# Antibody mutations at the surface of phosphoribosylglycinamide formyltransferase

The surface this antibody Fv covers on bacterial phosphoribosylglycinamide formyltransferase includes a proline-rich N-terminal loop, strands bearing positively charged side chains, and a tyrosine-containing patch in and beside a helix. All structures and outcomes here come from computation, with no affinity actually measured.

Target sequence: MPHPVMFDDADPVLARVRTIALGLPEATEKIAHGRPTFRCGKMFAVYGGSRRGQTATVLPTALLLIPDPAERAALEQDTRFFVPAYLGAYGWLALELSADCDWAEVAELLDASFRQVAPARAITRLPE

Starting antibody: VH: EVTLKESGPALVKPTQTLTLTCTFSGFSLTTIGIGVGWIRQPPGKALEWLANIYWNDSKSYNPSLKNRLTISKDTSKNQVVLTMTNMDPVDTATYYCARIDDDDEDVWGQGTMVTVSS VL: DIQMTQSPSSLSASVGDRVTITCLASEDIEHFLAWYQQKPGKAPKLLIYAAIILQSGVPSRFSGSGSGTDYTLTISSLQPEDFATYYCQQHEDSPLTFGGGTKVEIK

Predicted complex (target, then binder):
């Protein structure tokens, strides 16, 4: 990896994200640009980032993901969500996480993002 | 305004060590996510990445040249130094330093031509 | 190593022409691609980062597109100052690698 590491591998918030994201069918992790990225071939989540226009302010516990198109307007009005640097240009949104965040909601967001990139065979393996 | 300028010898003999200094202004190499990289371009040929150094002193080197390259910084002088050992005529190129902002080389120096010849 | 194959290696075009340059990566680079413009005797200048985002001060006639392994730089209406060599670069993985360049020449 040429880029310096931008995360703490012992971060308990990251551990929860890994459990959820890597529990999805065929999901893998790759460290890119010093950050954990979660993929099913294509990326569906990134841990850590910054706000668009504020790249010098690193948000190490932000979760970047692709919103469900049906929910996008509502998420954009939700003040917990922001447009991240880089991936915001591709329609990604971001949410800062903490140990006491709503992990059921995070799981729903990761599932929705995964469905935007995963092949049909992997999607059919998801619960319900 | 962000600027970078390369300095060093224009002529080096084979087997000698090349030392290049990048002096920059308009930014600090202490800002998170900021780095400085070195890239070279032989005459009429494509660009080749050499090495990066980041704000936290993390370093990366092109593996084909790793044993020949050393990169260091002096943040108080706004300088980055590249050394390249055992120079050969195939290393004749224009050498550039560039600012890395979140992995993009967004501002480049003018470059310095280094000729390796007996 | 991720190889970047750029095509064409050169092209001739007239002012006002639409120009398209292609860059193929040997593996998925997930939008971690930049485009550079280089004029003779000058340093490269960043045009586009994250495959599609214009660098500040770059004219809107330049645009980037693509995903996965296939990326394209388009100049919608070529201007006299656009005659240059263009390079793509991936920074998904080390070593950082550039395409071989595309020289855009006056017809």

Antibody residues carry H: for the heavy chain or L: for the light chain, while target residues have no prefix. Numbering is sequential along each chain. Each candidate is built from and compared with the parent sequence, the best design so far.

## Candidate 1

Q: What does H:D103E, a longer acidic side chain in CDR-H3, do?

A: Predicted affinity holds steady, and the parent sequence stays. Aspartate touches and hydrogen-bonds to target H3 and H33. Glutamate still touches both and reaches Y86, but loses the bond to H3, so the changes may offset each other.

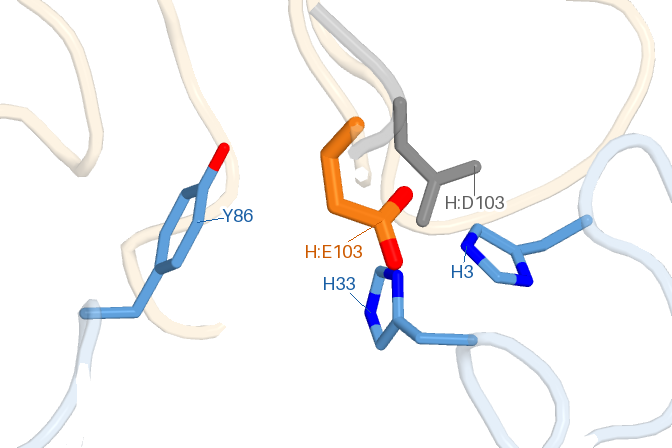
H:D103E with the old side chain gray, the new one orange, and target H3, H33 and Y86 blue. These views use one predicted model apiece and draw its polar contacts as dashes; only those that persist from model to model count as bonds in the text.

## Candidate 2

Q: How do L:I52T and L:I53T in CDR-L2 fare together?

A: Predicted affinity falls, and the pair is dropped. L:I52 rests on A89 and Y90, and L:I53 on A89. Polar threonines may suit this nonpolar helical patch less well, but the candidate cannot be placed reliably, so its contacts are unknown.

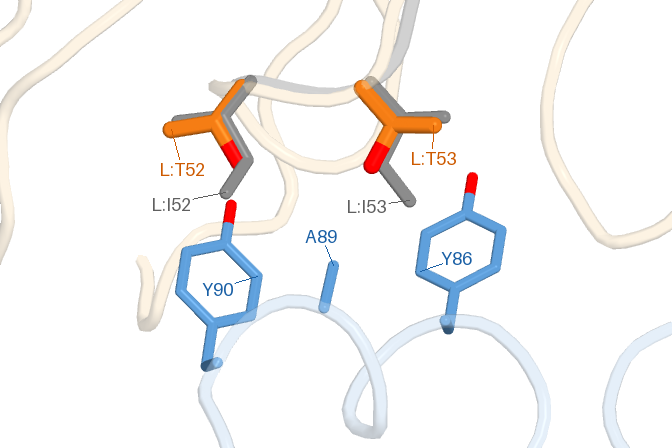
L:I52T and L:I53T with target Y86, A89 and Y90.

## Candidate 3

Q: What happens when L:A50W puts a large ring into CDR-L2?

A: The candidate scores about level with the parent sequence and is not kept. Like alanine, tryptophan touches Y86 and makes a backbone hydrogen bond to Y90. It also reaches L87, with no evident benefit.

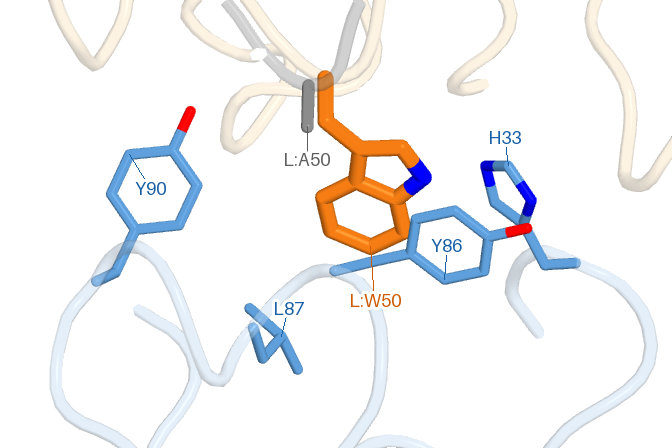
L:A50W with target H33, Y86, L87 and Y90.

## Candidate 4

Q: How does H:S60Y in CDR-H2 affect the prediction?

A: Predicted affinity rises, and H:S60Y is carried forward. Serine touches only P2, whereas tyrosine lies along target P2, H3 and P4 and hydrogen-bonds to the backbone of H3. Broader coverage of this loop probably outweighs losses elsewhere, including the H:D103 bond to H3 and the L:E92 salt bridge to R39.

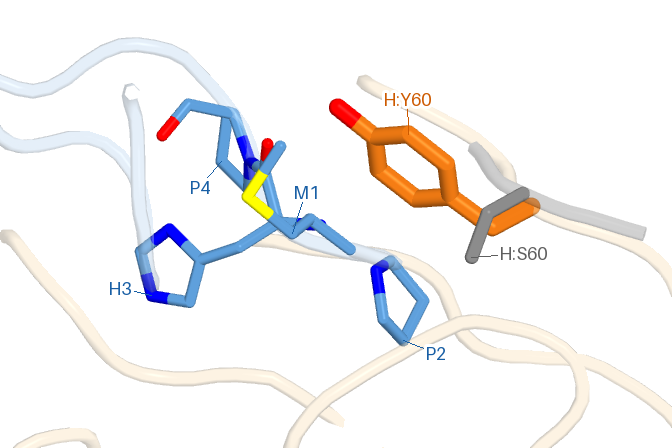
H:S60Y with target M1, P2, H3 and P4.

## Candidate 5

Q: What follows from H:W55D, also in CDR-H2?

A: There is a large predicted loss, so tryptophan stays. Its ring lies against P4 and M6, nonpolar side chains that a small, charged aspartate is probably ill suited to cover. No dependable bound structure emerges for the candidate.

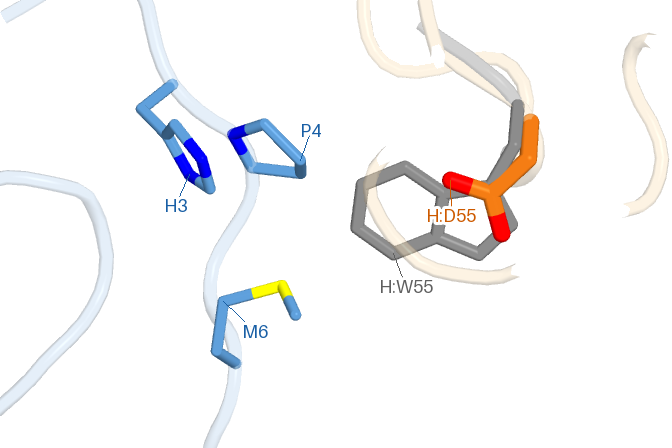
H:W55D with target H3, P4 and M6.

## Candidate 6

Q: What is the effect of removing a CDR-H3 charge with H:D103T?

A: Predicted affinity is essentially unchanged, and the mutation is left behind. In the current parent sequence, aspartate touches T55; threonine only grazes A85 and Y86. Neighbouring H:D102 gains a salt bridge to R35 and a hydrogen bond to S50, which may compensate.

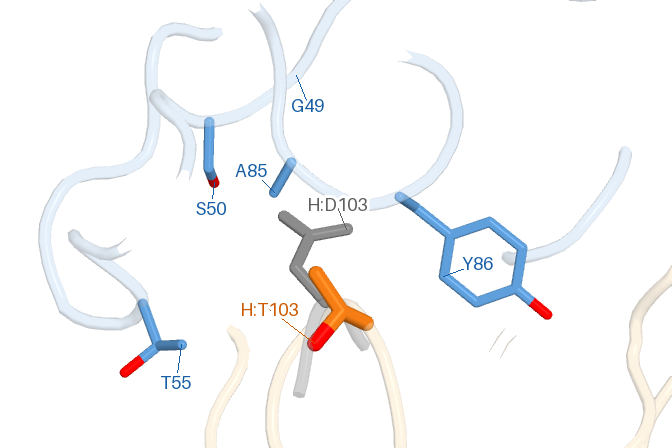
H:D103T with target S50, T55, A85 and Y86.

## Candidate 7

Q: Where does a candidate with H:S58I in CDR-H2 and H:D102L in CDR-H3 rank?

A: It scores below the parent sequence and is set aside. Isoleucine touches P4 as serine does. Leucine gives up the aspartate's hydrogen bond to target H3 and merely brushes Y86. That lost bond is a plausible cause, though neither mutation is tested alone.

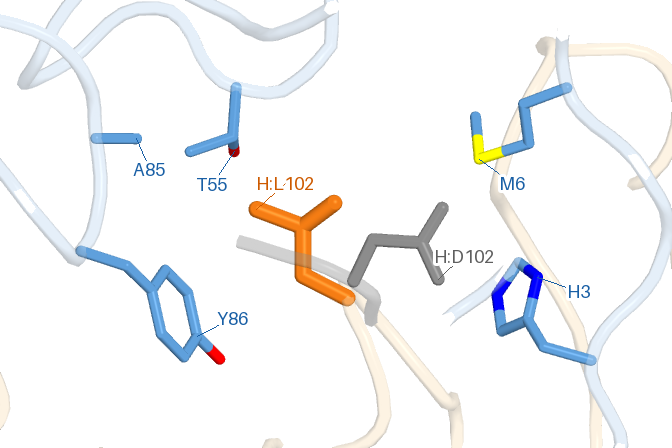
H:D102L with target H3, M6, T55, A85 and Y86.

## Candidate 8

Q: What does a hydroxyl, added by L:A50S in CDR-L2, change?

A: Predicted affinity stays about the same, and alanine remains. The hydrogen bond to Y90 persists with serine. Because this bond uses the backbone, it may explain why alanine, serine and tryptophan fare alike here.

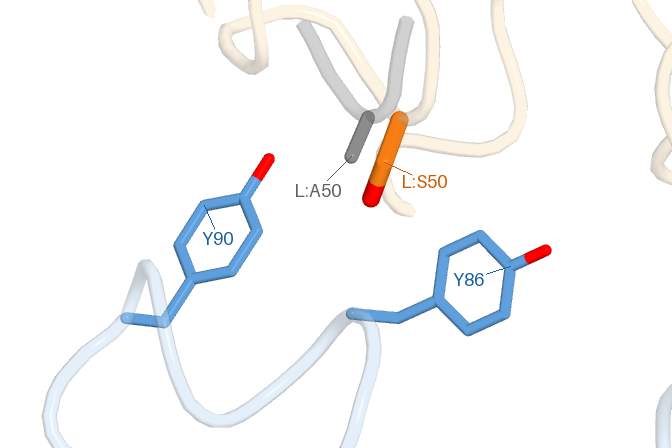
L:A50S with target Y86 and Y90.

## Candidate 9

Q: How does the CDR-L1 pair L:E30V and L:F32Y perform?

A: Predicted affinity decreases, so neither is retained. Glutamate forms a salt bridge with R39, while valine scarcely reaches M43. Tyrosine keeps the phenylalanine's contact with H33 and adds Y86. Losing a polar interaction without a replacement may be the cost, but the two effects are not separated.

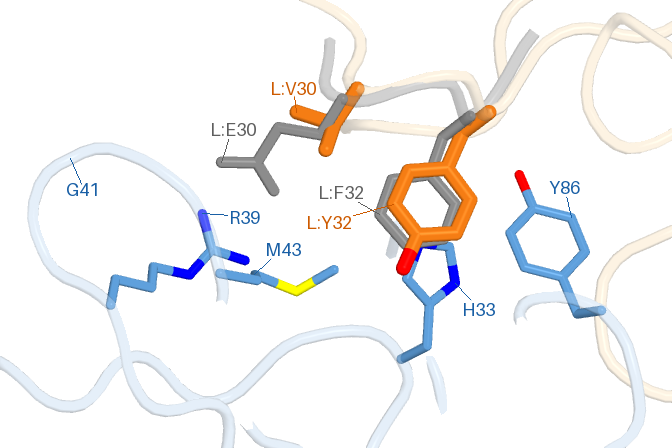
L:E30V and L:F32Y with target H33, R39, M43 and Y86.

## Candidate 10

Q: What comes of combining H:Y54N in CDR-H2 with H:D103P in CDR-H3?

A: The candidate scores far below the parent sequence and is discarded. H:Y54 covers target P2, H3 and P4 and hydrogen-bonds to the P2 backbone, while H:D103 touches T55. Asparagine removes the ring, and proline may distort its loop. Either could matter, and the modelled complex is too uncertain to say which.

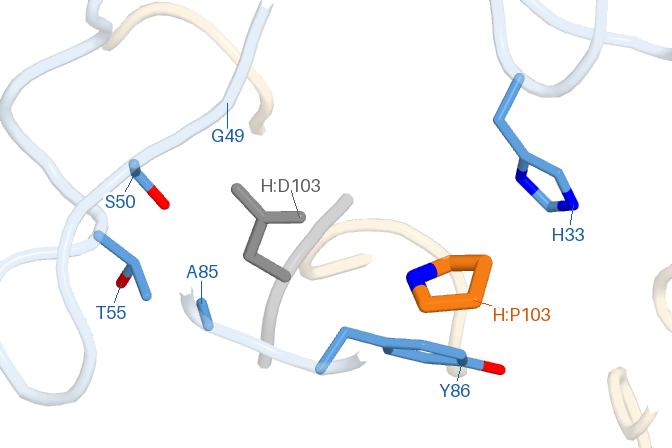
H:D103P, laid onto the earlier design's pose, with target H33, T55 and Y86.

## Candidate 11

Q: What do L:E30S in CDR-L1 and L:D93G in CDR-L3 bring?

A: They bring a predicted loss and are not kept. The L:E30 salt bridge to R39 and the L:D93 hydrogen bond to the M1 backbone both disappear. Serine and glycine hardly meet the target, suggesting that one or both are too short.

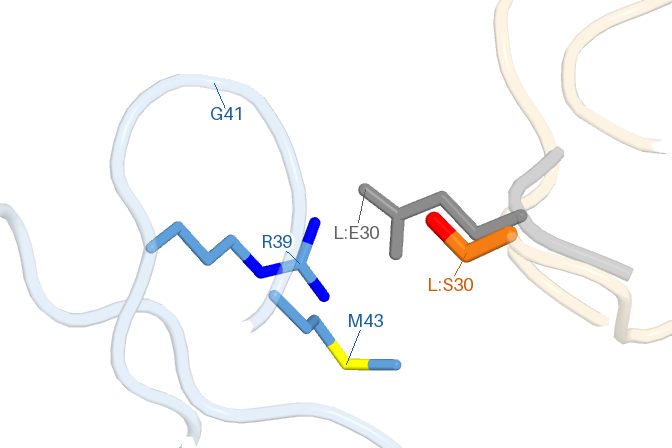
L:E30S with target R39, G41 and M43.

## Candidate 12

Q: How does the design respond to L:H31W in CDR-L1?

A: Predicted affinity barely moves, and the parent sequence stands. Histidine touches Y90; tryptophan adds M43 and L87, while L:H91 stops resting against H33. As with L:A50W, reaching L87 brings no net advantage.

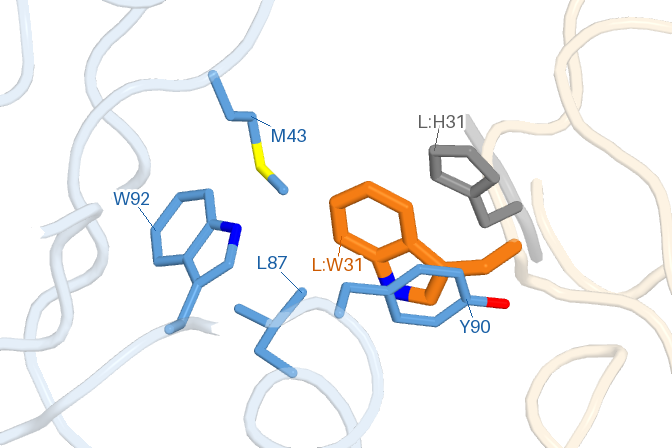
L:H31W with target M43, L87, Y90 and W92.

## Candidate 13

Q: What happens when H:I32Q makes a CDR-H1 position polar?

A: The candidate roughly ties with the parent sequence, which is retained. Glutamine preserves the isoleucine's contact with V58 and also touches M6. This spot does not appear to require a strictly nonpolar side chain.

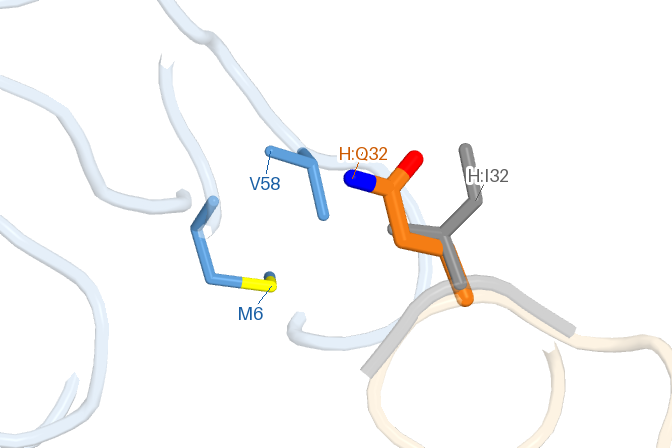
H:I32Q with target M6 and V58.

## Candidate 14

Q: How do H:D103Y and H:E105F, exchanging CDR-H3 acids for rings, fare?

A: Predicted affinity increases, and both join the parent sequence. Where aspartate touches T55, tyrosine lies against target H3, H33 and Y86. Neither H:E105 nor H:F105 makes a consistent target contact at this stage. A ring settling among other rings is a plausible explanation, but the gain belongs to the pair.

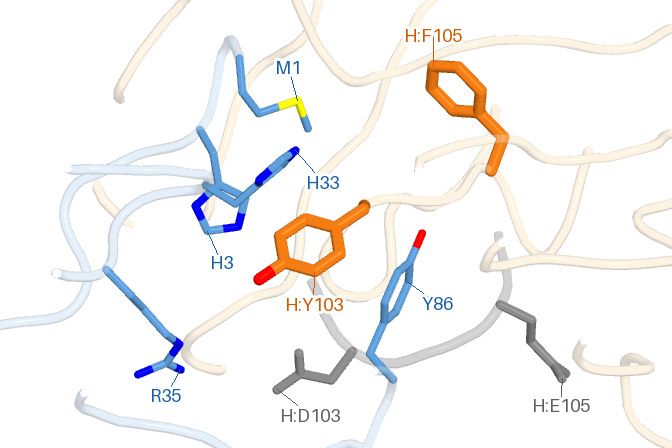
H:D103Y and H:E105F, with the old binder laid onto the new pose, beside target M1, H3, H33, R35 and Y86.

## Candidate 15

Q: What results from H:Y54W in CDR-H2 together with L:E30Q in CDR-L1?

A: The result is a large predicted gain, and both are carried forward. Tryptophan keeps the tyrosine's hydrogen bond to the P2 backbone and extends its packing from target H3 and P4 to M1 and P2. Glutamine trades the R39 salt bridge for hydrogen bonds to the backbones of G41 and M43, and lies against K42 and M43.

Elsewhere, H:I100 and H:F105 now meet M1, and framework residue H:W49 meets P2. Closer enclosure of the N-terminus and an amide that can both donate and accept hydrogen bonds may each contribute, though their shares are unknown.

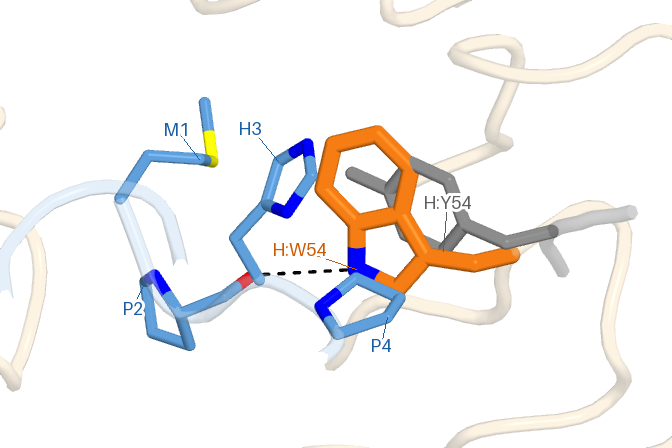
H:Y54W with target M1, P2, H3 and P4.

## Candidate 16

Q: Where does L:H31V, a smaller side chain in CDR-L1, place the design?

A: It scores above the parent sequence and replaces it. Valine touches Y90 as histidine does, and neighbouring L:Q30 gains contact with R39. Since tryptophan makes no difference here in an earlier background, compact shape may matter more than reach, although the contacts explain little.

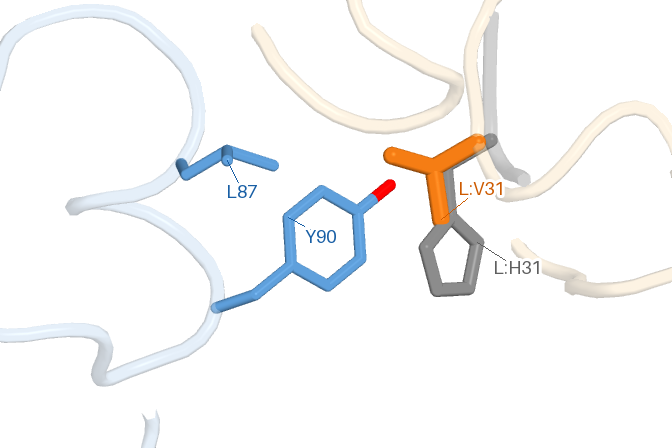
L:H31V with target L87 and Y90.

## Candidate 17

Q: What is the effect of H:Y60F in CDR-H2 plus L:I53V in CDR-L2?

A: Predicted affinity is about level, and the parent sequence stays. Phenylalanine still covers target P2, H3 and P4 but lacks the hydrogen bond to the H3 backbone. Valine only skims A89, where isoleucine rests. This suggests that the ring of H:Y60 matters more than its hydroxyl.

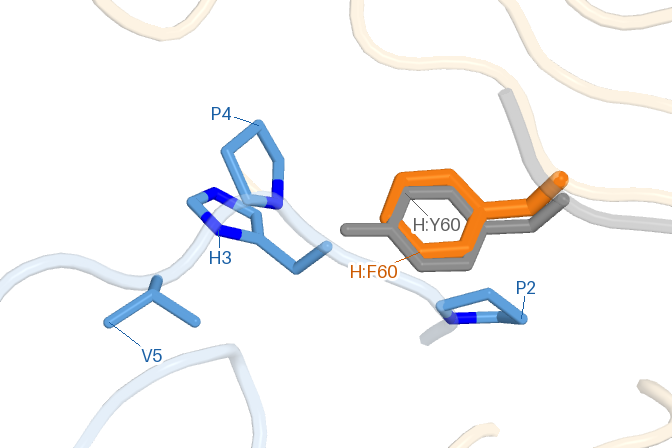
H:Y60F with target P2, H3, P4 and V5.

## What this target wants from a binder

Candidate 16 is the best overall, scoring far above the start with a confidently modelled interface. It carries H:Y54W, H:S60Y, H:D103Y, H:E105F, L:E30Q and L:H31V.

Final antibody: VH: EVTLKESGPALVKPTQTLTLTCTFSGFSLTTIGIGVGWIRQPPGKALEWLANIWWNDSKYYNPSLKNRLTISKDTSKNQVVLTMTNMDPVDTATYYCARIDDYDFDVWGQGTMVTVSS VL: DIQMTQSPSSLSASVGDRVTITCLASEDIQVFLAWYQQKPGKAPKLLIYAAIILQSGVPSRFSGSGSGTDYTLTISSLQPEDFATYYCQQHEDSPLTFGGGTKVEIK

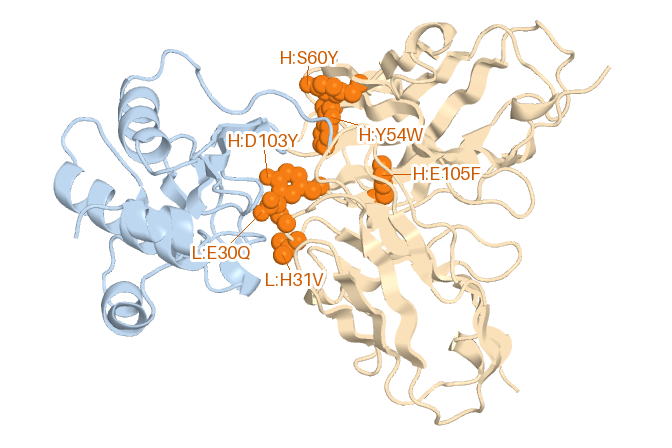
The final complex, with the target pale blue, the binder pale orange, and side chains that differ from the start as orange spheres.

The predictions favor aromatic side chains around the target's N-terminal loop. H:W54, H:W55 and H:Y60 cover its prolines, with phenylalanine apparently tolerated in place of H:Y60. H:F105 meets M1, and H:Y103 links target H3 with H33 and Y86.

On the light chain, they favor nonpolar side chains against A89 and Y90, supplied by L:V31, L:I52 and L:I53. L:Q30 offers a polar group long enough to reach the backbone of G41 and M43. In the final model, acidic L:D28, L:E92 and L:D93 pair with the basic patch of K30, R39 and K42.

The predictions disfavor replacing H:W55 with aspartate. Paired mutations also caution, less specifically, against removing the ring at H:54 alongside a proline at H:103, making both L:52 and L:53 polar, or trading polar contacts at H:102, L:30 and L:93 for side chains that hardly reach the target. Extra bulk at L:31 or L:50 adds contact without a predicted gain.